User: The target is a Streptomyces DUF4232 domain-containing protein: MATACGNDSAPSPSGTGSAHPTAAASDSRPATGPSPAGTSAEPSVSGTTHAGTPRCTRGDLGLSLGRVSPGAGNLYAPLVFTNTGSEACTLRGFPGVTLLDGTGHRIGAPAERQGETYPAVVLAPGDSAYAALHTVNKGVSDQPCREPADRVQAYPPGSTWALRADARGFTVCGGVFEVSAVRPGTGP

The starting design is a 64-residue minibinder: DNLGEYMIVRRYDKKKKENYVMNIEFDEDEGLYLVRVWDEGDDSADPEIYKLTKAGLKALLAAA

The predicted pose of the binder on its target:
């Protein structure tokens, strides 16, 4: 696929070796836990009280970046979305994440998606979901660190609007900046 | 057709010596692909954002 195919990266989909089940079906289907009798799983879904719950919207989400957790040359920080509205809403998938300097300009490339997909997270008012940001310690690679970030900017999964939060000086090093899909809670 | 919902597309511009990075995801509620495009050499905070049909996305990728 030459120029016409969007270049080298066009077949990124073929690079998903960890095998998401199928794109469209990764979450909304029979999770483990449905009745083994099979078809009864649908009635169990209605027990969630939020069947058909809409996606979270701009006015109903807050963003924060939690504390960095180091481990074995890696640095992780939870990027936390909190439902600040009065109704339940859902999030599913990977947020679009970039870092900004103190003048609001972007520091480097957006985070690359890493890891498995997860089921949609239903957020009651006050609940949170998080996506793990990942980089490496200074010196793990020959590649330098970017400048420390002032803000983190995140497009929630599926959204055309973004939220910003204090980045707490989060600093991408080693050319590694990755983000997970959202999961329930405020961190691992 | 399975244009993955997590595709990253990079395009190199020799004059700028820059790459473009695209996030692509399928929005099941609207039946459209949401595409965010950043220029890696540009420090603008916001990407270009498109909502495309499958045919539109294929055309975009074919033109790139």
């Amino acid at each position: 696929m030459a120029t016409a195919c969007g270049n080298d990266s066009a077949p990124s989909p073929s690079g998903t070796g960890s095998a998401h089940p199928t794109a469209a079906a990764s979450d909304s289907r029979p999770a483990t836990g449905p009745s083994p009798a099979g078809t009864s799983a649908e009635p169990s879904v209605s027990g969630t009280t939020h069947a058909g719950t809409p996606r979270c919207t701009r006015g109903d989400l807050g963003l924060s970046l939690g504390r960095v957790s180091p481990g074995a040359g890696n640095l992780y920080a939870p990027l936390v979305f909190t439902n600040t509205g009065s109704e339940a809403c859902t999030l599913r998938g990977f947020p679009g994440v970039t870092l900004l300097d103190g003048t609001g300009h972007r520091i480097g490339a957006p985070a690359e998606r890493q890891g498995e997909t997860y089921p949609a997270v239903v957020l009651a008012p006050g609940d949170s979901a998080y996506a793990a940001l990942h980089t490496v310690n200074k010196g793990v690679s020959d590649q330098p660190c970017r400048e420390p970030a002032d803000r983190v900017q995140a497009y929630p999964p599926g959204s055309t609007w973004a939220l910003r939060a204090d980045a707490r000086g989060f600093t991408v090093c080693g050319g590694v900046f990755e983000v997970s899909a959202v999961r329930p809670g405020t961190g691992p | 057709d399975n244009l993955g919902e997590y595709m990253i597309v990079r395009r190199y511009d020799k004059k700028k010596k820059e790459n473009y990075v695209m996030n692509i995801e399928f929005d099941e509620d609207e039946g459209l692909y949401l595409v965010r495009v950043w220029d890696e050499g540009d420090d603008s905070a916001d990407p270009e954002i498109y909502k495309l049909t499958k045919a539109g996305l294929k055309a975009l990728l074919a033109a790139a």

Where do they meet?

Advisor: The binder's four strands and nearby loops cover target strand residues Thr98, Leu100, Gln153 and Tyr155, along with target loops bearing Arg55, Arg106, Arg113 and Gly158 to Thr160. All structures and outcomes here are computed predictions, with no binding measured.

User: Binder Arg10, on strand 1, has no steady contact, while loop Asp43 touches target His105 and pairs backbones with Arg106. Would adopting Arg10→His with Asp43→Glu improve the design?

Advisor: Yes, a predicted improvement, making this the running best. The pose shifts, His10 hydrogen-bonds to target Glu112, and binder Tyr6 meets target Gly93. Glu43 keeps only the backbone bond. The added contacts may explain the gain, though neither replacement is isolated.

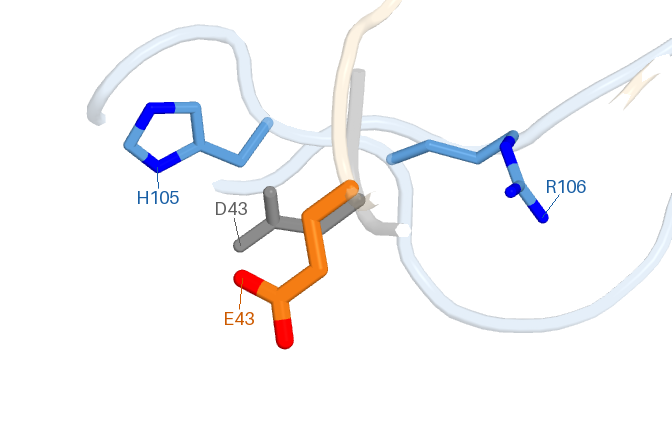
Asp43→Glu beside target His105 and Arg106, with the old side chain gray, the new one orange and target residues blue. In every panel, a dashed line is a polar contact in that particular model; some don't hold up in repeat predictions, and the text doesn't count them.

User: Binder loop Asp29 grazes target Thr49 and Arg55. Arg36, on binder strand 3, lies against target Tyr155 and hydrogen-bonds to Ser159's backbone. Is Asp29→Gly with Arg36→Val beneficial, detrimental or neutral?

Advisor: Strongly detrimental in the prediction, with no reliable pose. Valine's side chain cannot hydrogen-bond and glycine may loosen the loop, so either could be responsible.

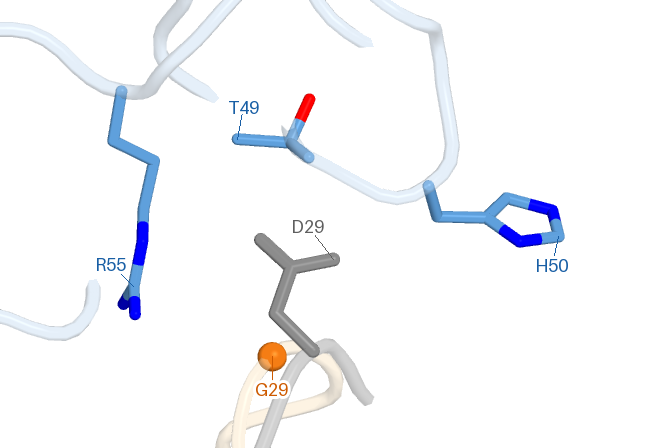
Asp29→Gly, laid onto the earlier pose, near target Thr49, His50 and Arg55.

User: On binder strand 1, Ile8 rests against target Glu112 and Arg113. On strand 2, Glu25 forms a salt bridge with target Arg113 and bonds to Gly158's backbone. Would Ile8→Asp with Glu25→Val outcompete the running best?

Advisor: No, it is predicted to lose badly, and its placement is uncertain. Valine cannot make Glu25's polar contacts, and Asp8 might repel target Glu112.

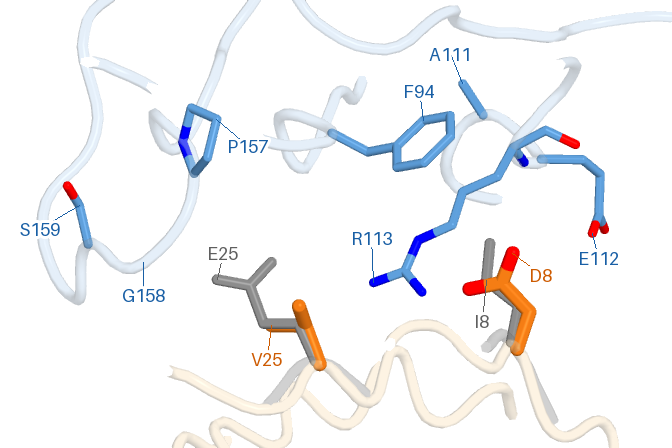
Ile8→Asp and Glu25→Val on the earlier pose, near target Glu112, Arg113 and Gly158.

User: Binder loop Glu43 pairs backbones with target Arg106, and Lys51 on binder strand 4 brushes target Thr160. Which way, if any, would Glu43→Gly with Lys51→His move binding?

Advisor: Sharply downward, as modelled, leaving no dependable pose. Glycine can still form backbone bonds, but its flexibility may unsettle the loop. His51 could also contribute.

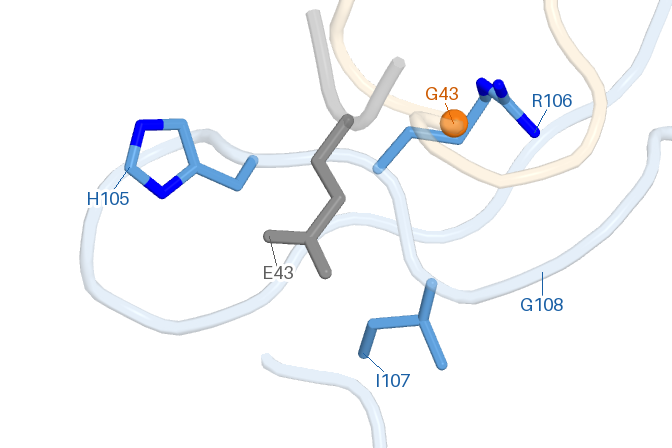
Glu43→Gly on the earlier pose, beside target His105 to Gly108.

User: Binder Arg36 contacts target Tyr155 and Ser159. Binder loop Ala45 sits against target Leu100, its backbone bonded to target Gln153. How does Arg36→Lys with Ala45→Thr change affinity?

Advisor: It probably lowers it greatly, according to the prediction, and no convincing pose emerges. Lysine keeps the charge but lacks arginine's flat end, which may suit the target's ring. Branched threonine may crowd target Leu100.

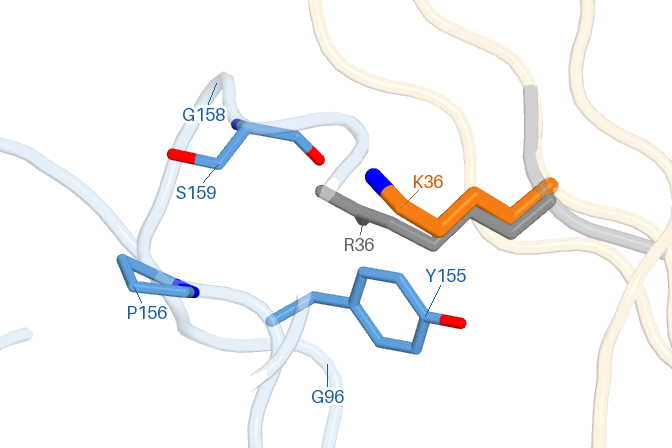
Arg36→Lys on the earlier pose, near target Tyr155 and Ser159.

User: Asp39, on binder strand 3, hydrogen-bonds through its backbone to target Arg106. Does Asp39→Tyr help or hurt?

Advisor: It helps predicted binding and joins the running best. Tyr39 makes the same backbone bond, so contacts do not explain the gain. Tyrosine generally suits strands better than aspartate and may steady this one.

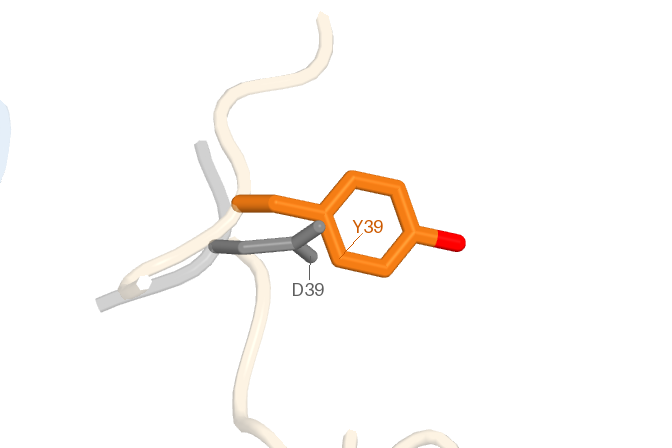
Asp39→Tyr, with no target residue close enough to draw.

User: Binder loop Glu5 now forms a salt bridge with target Arg92, while binder Glu25 holds target Arg113 and Gly158. Would switching to Glu5→Leu with Glu25→His be an improvement?

Advisor: No, a predicted setback. In a shifted pose, Leu5 has no steady partner and His25 leans on target Pro157 and Gly158. Losing both salt bridges is the likely cost.

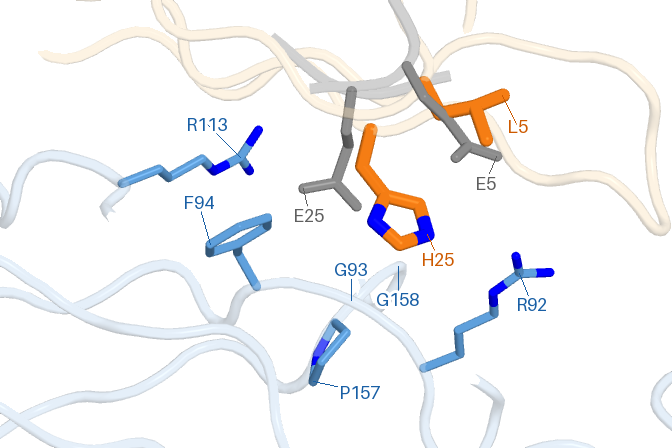
Glu5→Leu and Glu25→His with target Arg92, Arg113, Pro157 and Gly158.

User: Binder His10 bonds to target Glu112, and Asn23 on binder strand 2 lies against target Arg113. Which label fits His10→Ser with Asn23→Gly: beneficial, detrimental or neutral?

Advisor: Detrimental, by a large computed margin. Both positions lose their contacts, the pose shifts, and binder Glu5 loses its bridge to target Arg92. Serine may be too short, and glycine may weaken the strand.

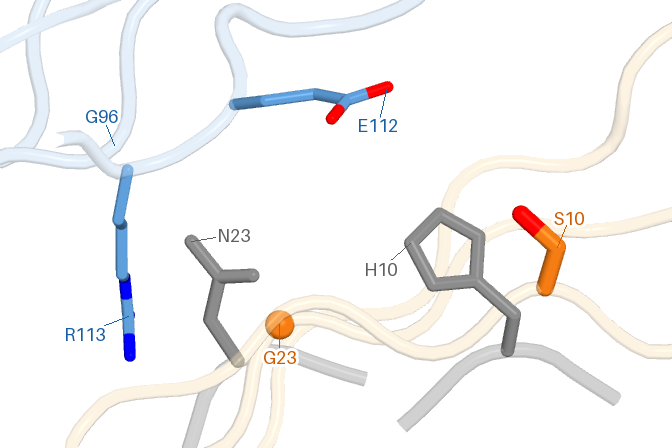
His10→Ser and Asn23→Gly with target Gly96, Glu112 and Arg113.

User: Binder loop Asp46 hydrogen-bonds to target Tyr155. Would the Asp46→Glu variant outcompete the running best?

Advisor: Plausibly not; they look evenly matched in the prediction, so Asp46 stays. Glu46 only skims target Tyr155, while a shift brings binder Asp29 against target Thr48. The hydrogen bond may be dispensable, or the new contact may compensate.

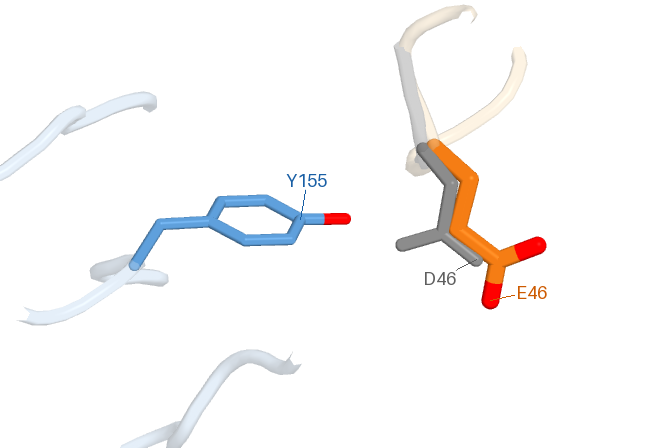
Asp46→Glu beside target Tyr155, with the old binder laid onto the new pose.

User: Ile49, on binder strand 4, nestles against target Tyr155 and Thr160. In what direction, if any, would Ile49→Glu move binding?

Advisor: Steeply downward in the prediction, with no trustworthy pose. This lone replacement suggests that the patch needs nonpolar cover, since burying a charge there would be costly.

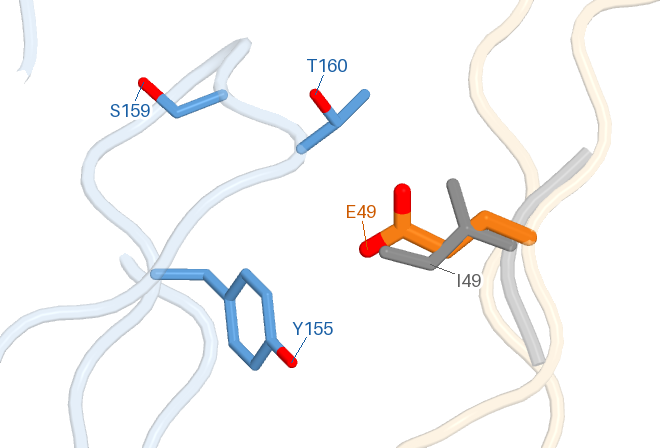
Ile49→Glu on the earlier pose, near target Tyr155, Ser159 and Thr160.

User: Binder Met7 on strand 1 and Tyr39 on strand 3 make backbone bonds to target Arg113 and Arg106, respectively. How does Met7→Ser with Tyr39→Leu change affinity?

Advisor: It is expected to lower it greatly. The binder takes a different pose, with Ser7 grazing target Pro95, Gly96 and Arg113, and Leu39 lacking steady contact. The old side chains may help position the backbone for bonding.

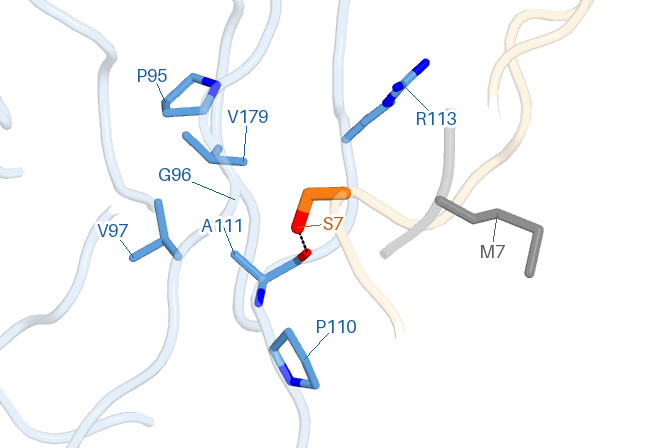
Met7→Ser near target Pro95, Gly96 and Arg113, with the old binder laid onto the new pose.

User: Tyr6, on binder strand 1, touches target Gly93, Phe94, Arg113 and Thr117. Binder Asp46 bonds to target Tyr155. Does Tyr6→Arg with Asp46→Met help or hurt?

Advisor: It hurts modelled binding severely. The pose shifts, both new residues make only glancing contacts, and binder Glu5 loses its salt bridge. Trading an aromatic ring for a positive charge beside target Arg113 is a plausible cause, though Met46 may share the blame.

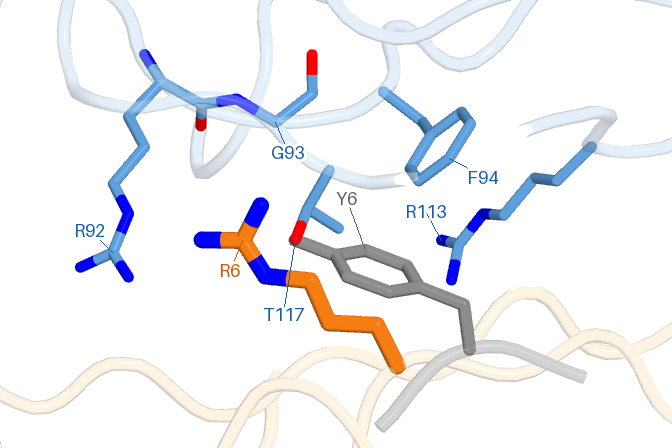
Tyr6→Arg among target Arg92, Phe94, Arg113 and Thr117.

User: Binder Ile8 touches target Glu112 and Arg113. Binder Arg36 rests on target Tyr155, bonds to the Pro156 and Ser159 backbones, and sits near Arg113. Would adopting Ile8→Thr with Arg36→Tyr improve the design?

Advisor: Yes, a predicted improvement, and both carry forward. Thr8 hydrogen-bonds to target Arg113, while binder Tyr36 keeps the contacts with target Tyr155 and Ser159. The pose shifts, taking binder Tyr6 off target Gly93. Tyr36 may supply a flat, hydrogen-bonding group without charge repulsion, but the gain could also come from Thr8.

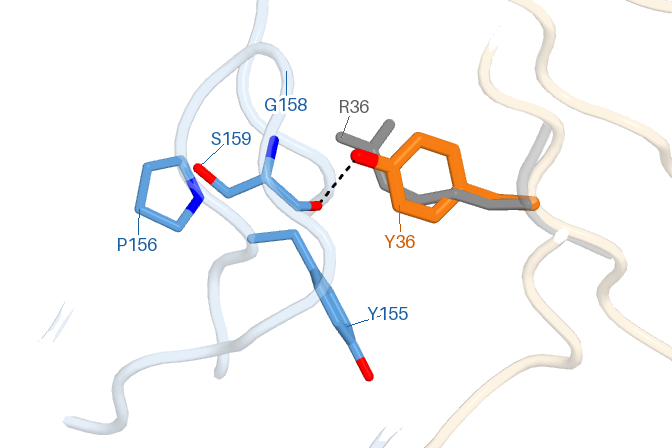
Arg36→Tyr near target Tyr155, Pro156 and Ser159, with the old binder laid onto the new pose.

User: Leu34, on binder strand 3, covers target Gly158, and binder Ala45 meets target Leu100 and Gln153. Is Leu34→Phe with Ala45→Leu beneficial, detrimental or neutral?

Advisor: Heavily detrimental as computed, without a credible pose. Both variants that enlarge Ala45 fare badly, suggesting limited room, although each carries another replacement.

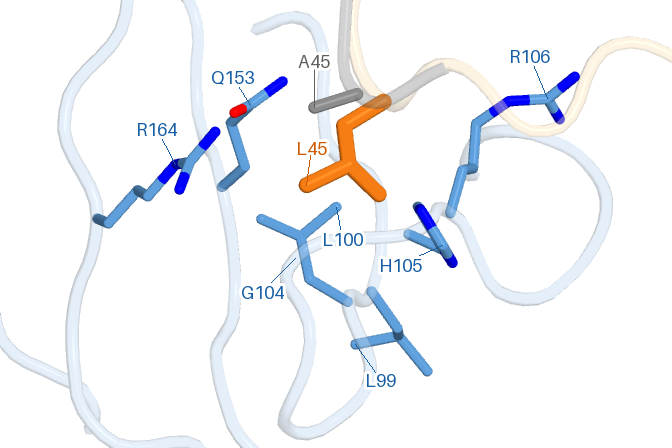
Ala45→Leu on the earlier pose, near target Leu100, Gln153 and Arg164.

User: Binder Leu34 touches target Gly158, and binder loop Asp42 makes a backbone bond to target Arg106. Would Leu34→Phe with Asp42→Ala outcompete the running best?

Advisor: No, it would plausibly lose, going by the prediction. Phe34 reaches target Gly158 and Thr160, and in the shifted pose binder Tyr6 and Asp46 gain contacts with target Gly93 and Gln153, respectively. However, binder Ala42 and Glu43 let go of the target's His105–Arg106 segment, which may outweigh those gains.

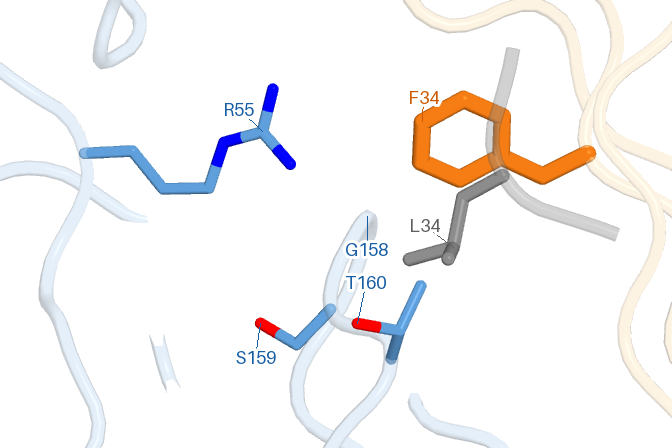
Leu34→Phe with target Arg55, Gly158 and Thr160.

User: Which design is best overall?

Advisor: The variant combining Ile8→Thr, Arg10→His, Arg36→Tyr, Asp39→Tyr and Asp43→Glu has a confidently modelled interface and is predicted to be far better than the start: DNLGEYMTVHRYDKKKKENYVMNIEFDEDEGLYLVYVWYEGDESADPEIYKLTKAGLKALLAAA

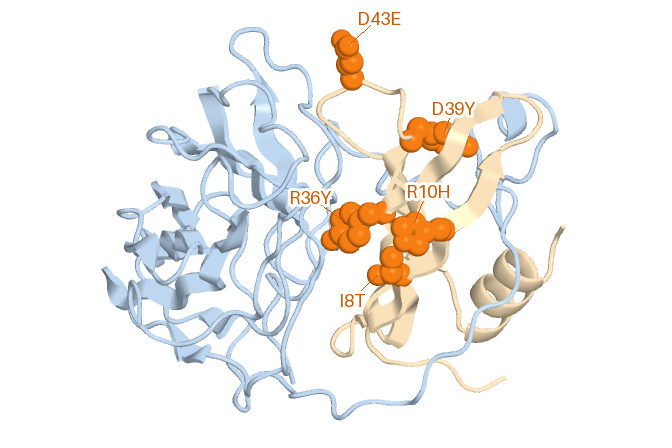
The final complex, with the target pale blue, the binder pale orange and side chains that differ from the start as orange spheres.

User: What does this target want from a binder?

Advisor: The predictions favor acidic and polar partners for its loops: binder Glu5 facing target Arg92, binder Asp27 and Asp29 facing target Arg55, and binder Glu25 bonding to target Gly158's backbone. Around target Glu112 and Arg113, they favor the binder's aromatic Tyr6 and polar Thr8, His10 and Asn23.

Target Tyr155 is best covered by nonpolar surface, from binder Ile49, Pro47 and the ring of Tyr36. Target Arg106 takes backbone bonds from binder Tyr39, Asp42 and Glu43, plus packing from Trp38. The roles of binder Asp27, Trp38 and Pro47 rest on modelled contacts alone.

The predictions disfavor an acid at binder position 49. Less certainly, because the replacements come in pairs, they disfavor bulk at 45, glycine at 23, 29 or 43, arginine at 6, valine or lysine at 36, and removing the acids at 5 and 25.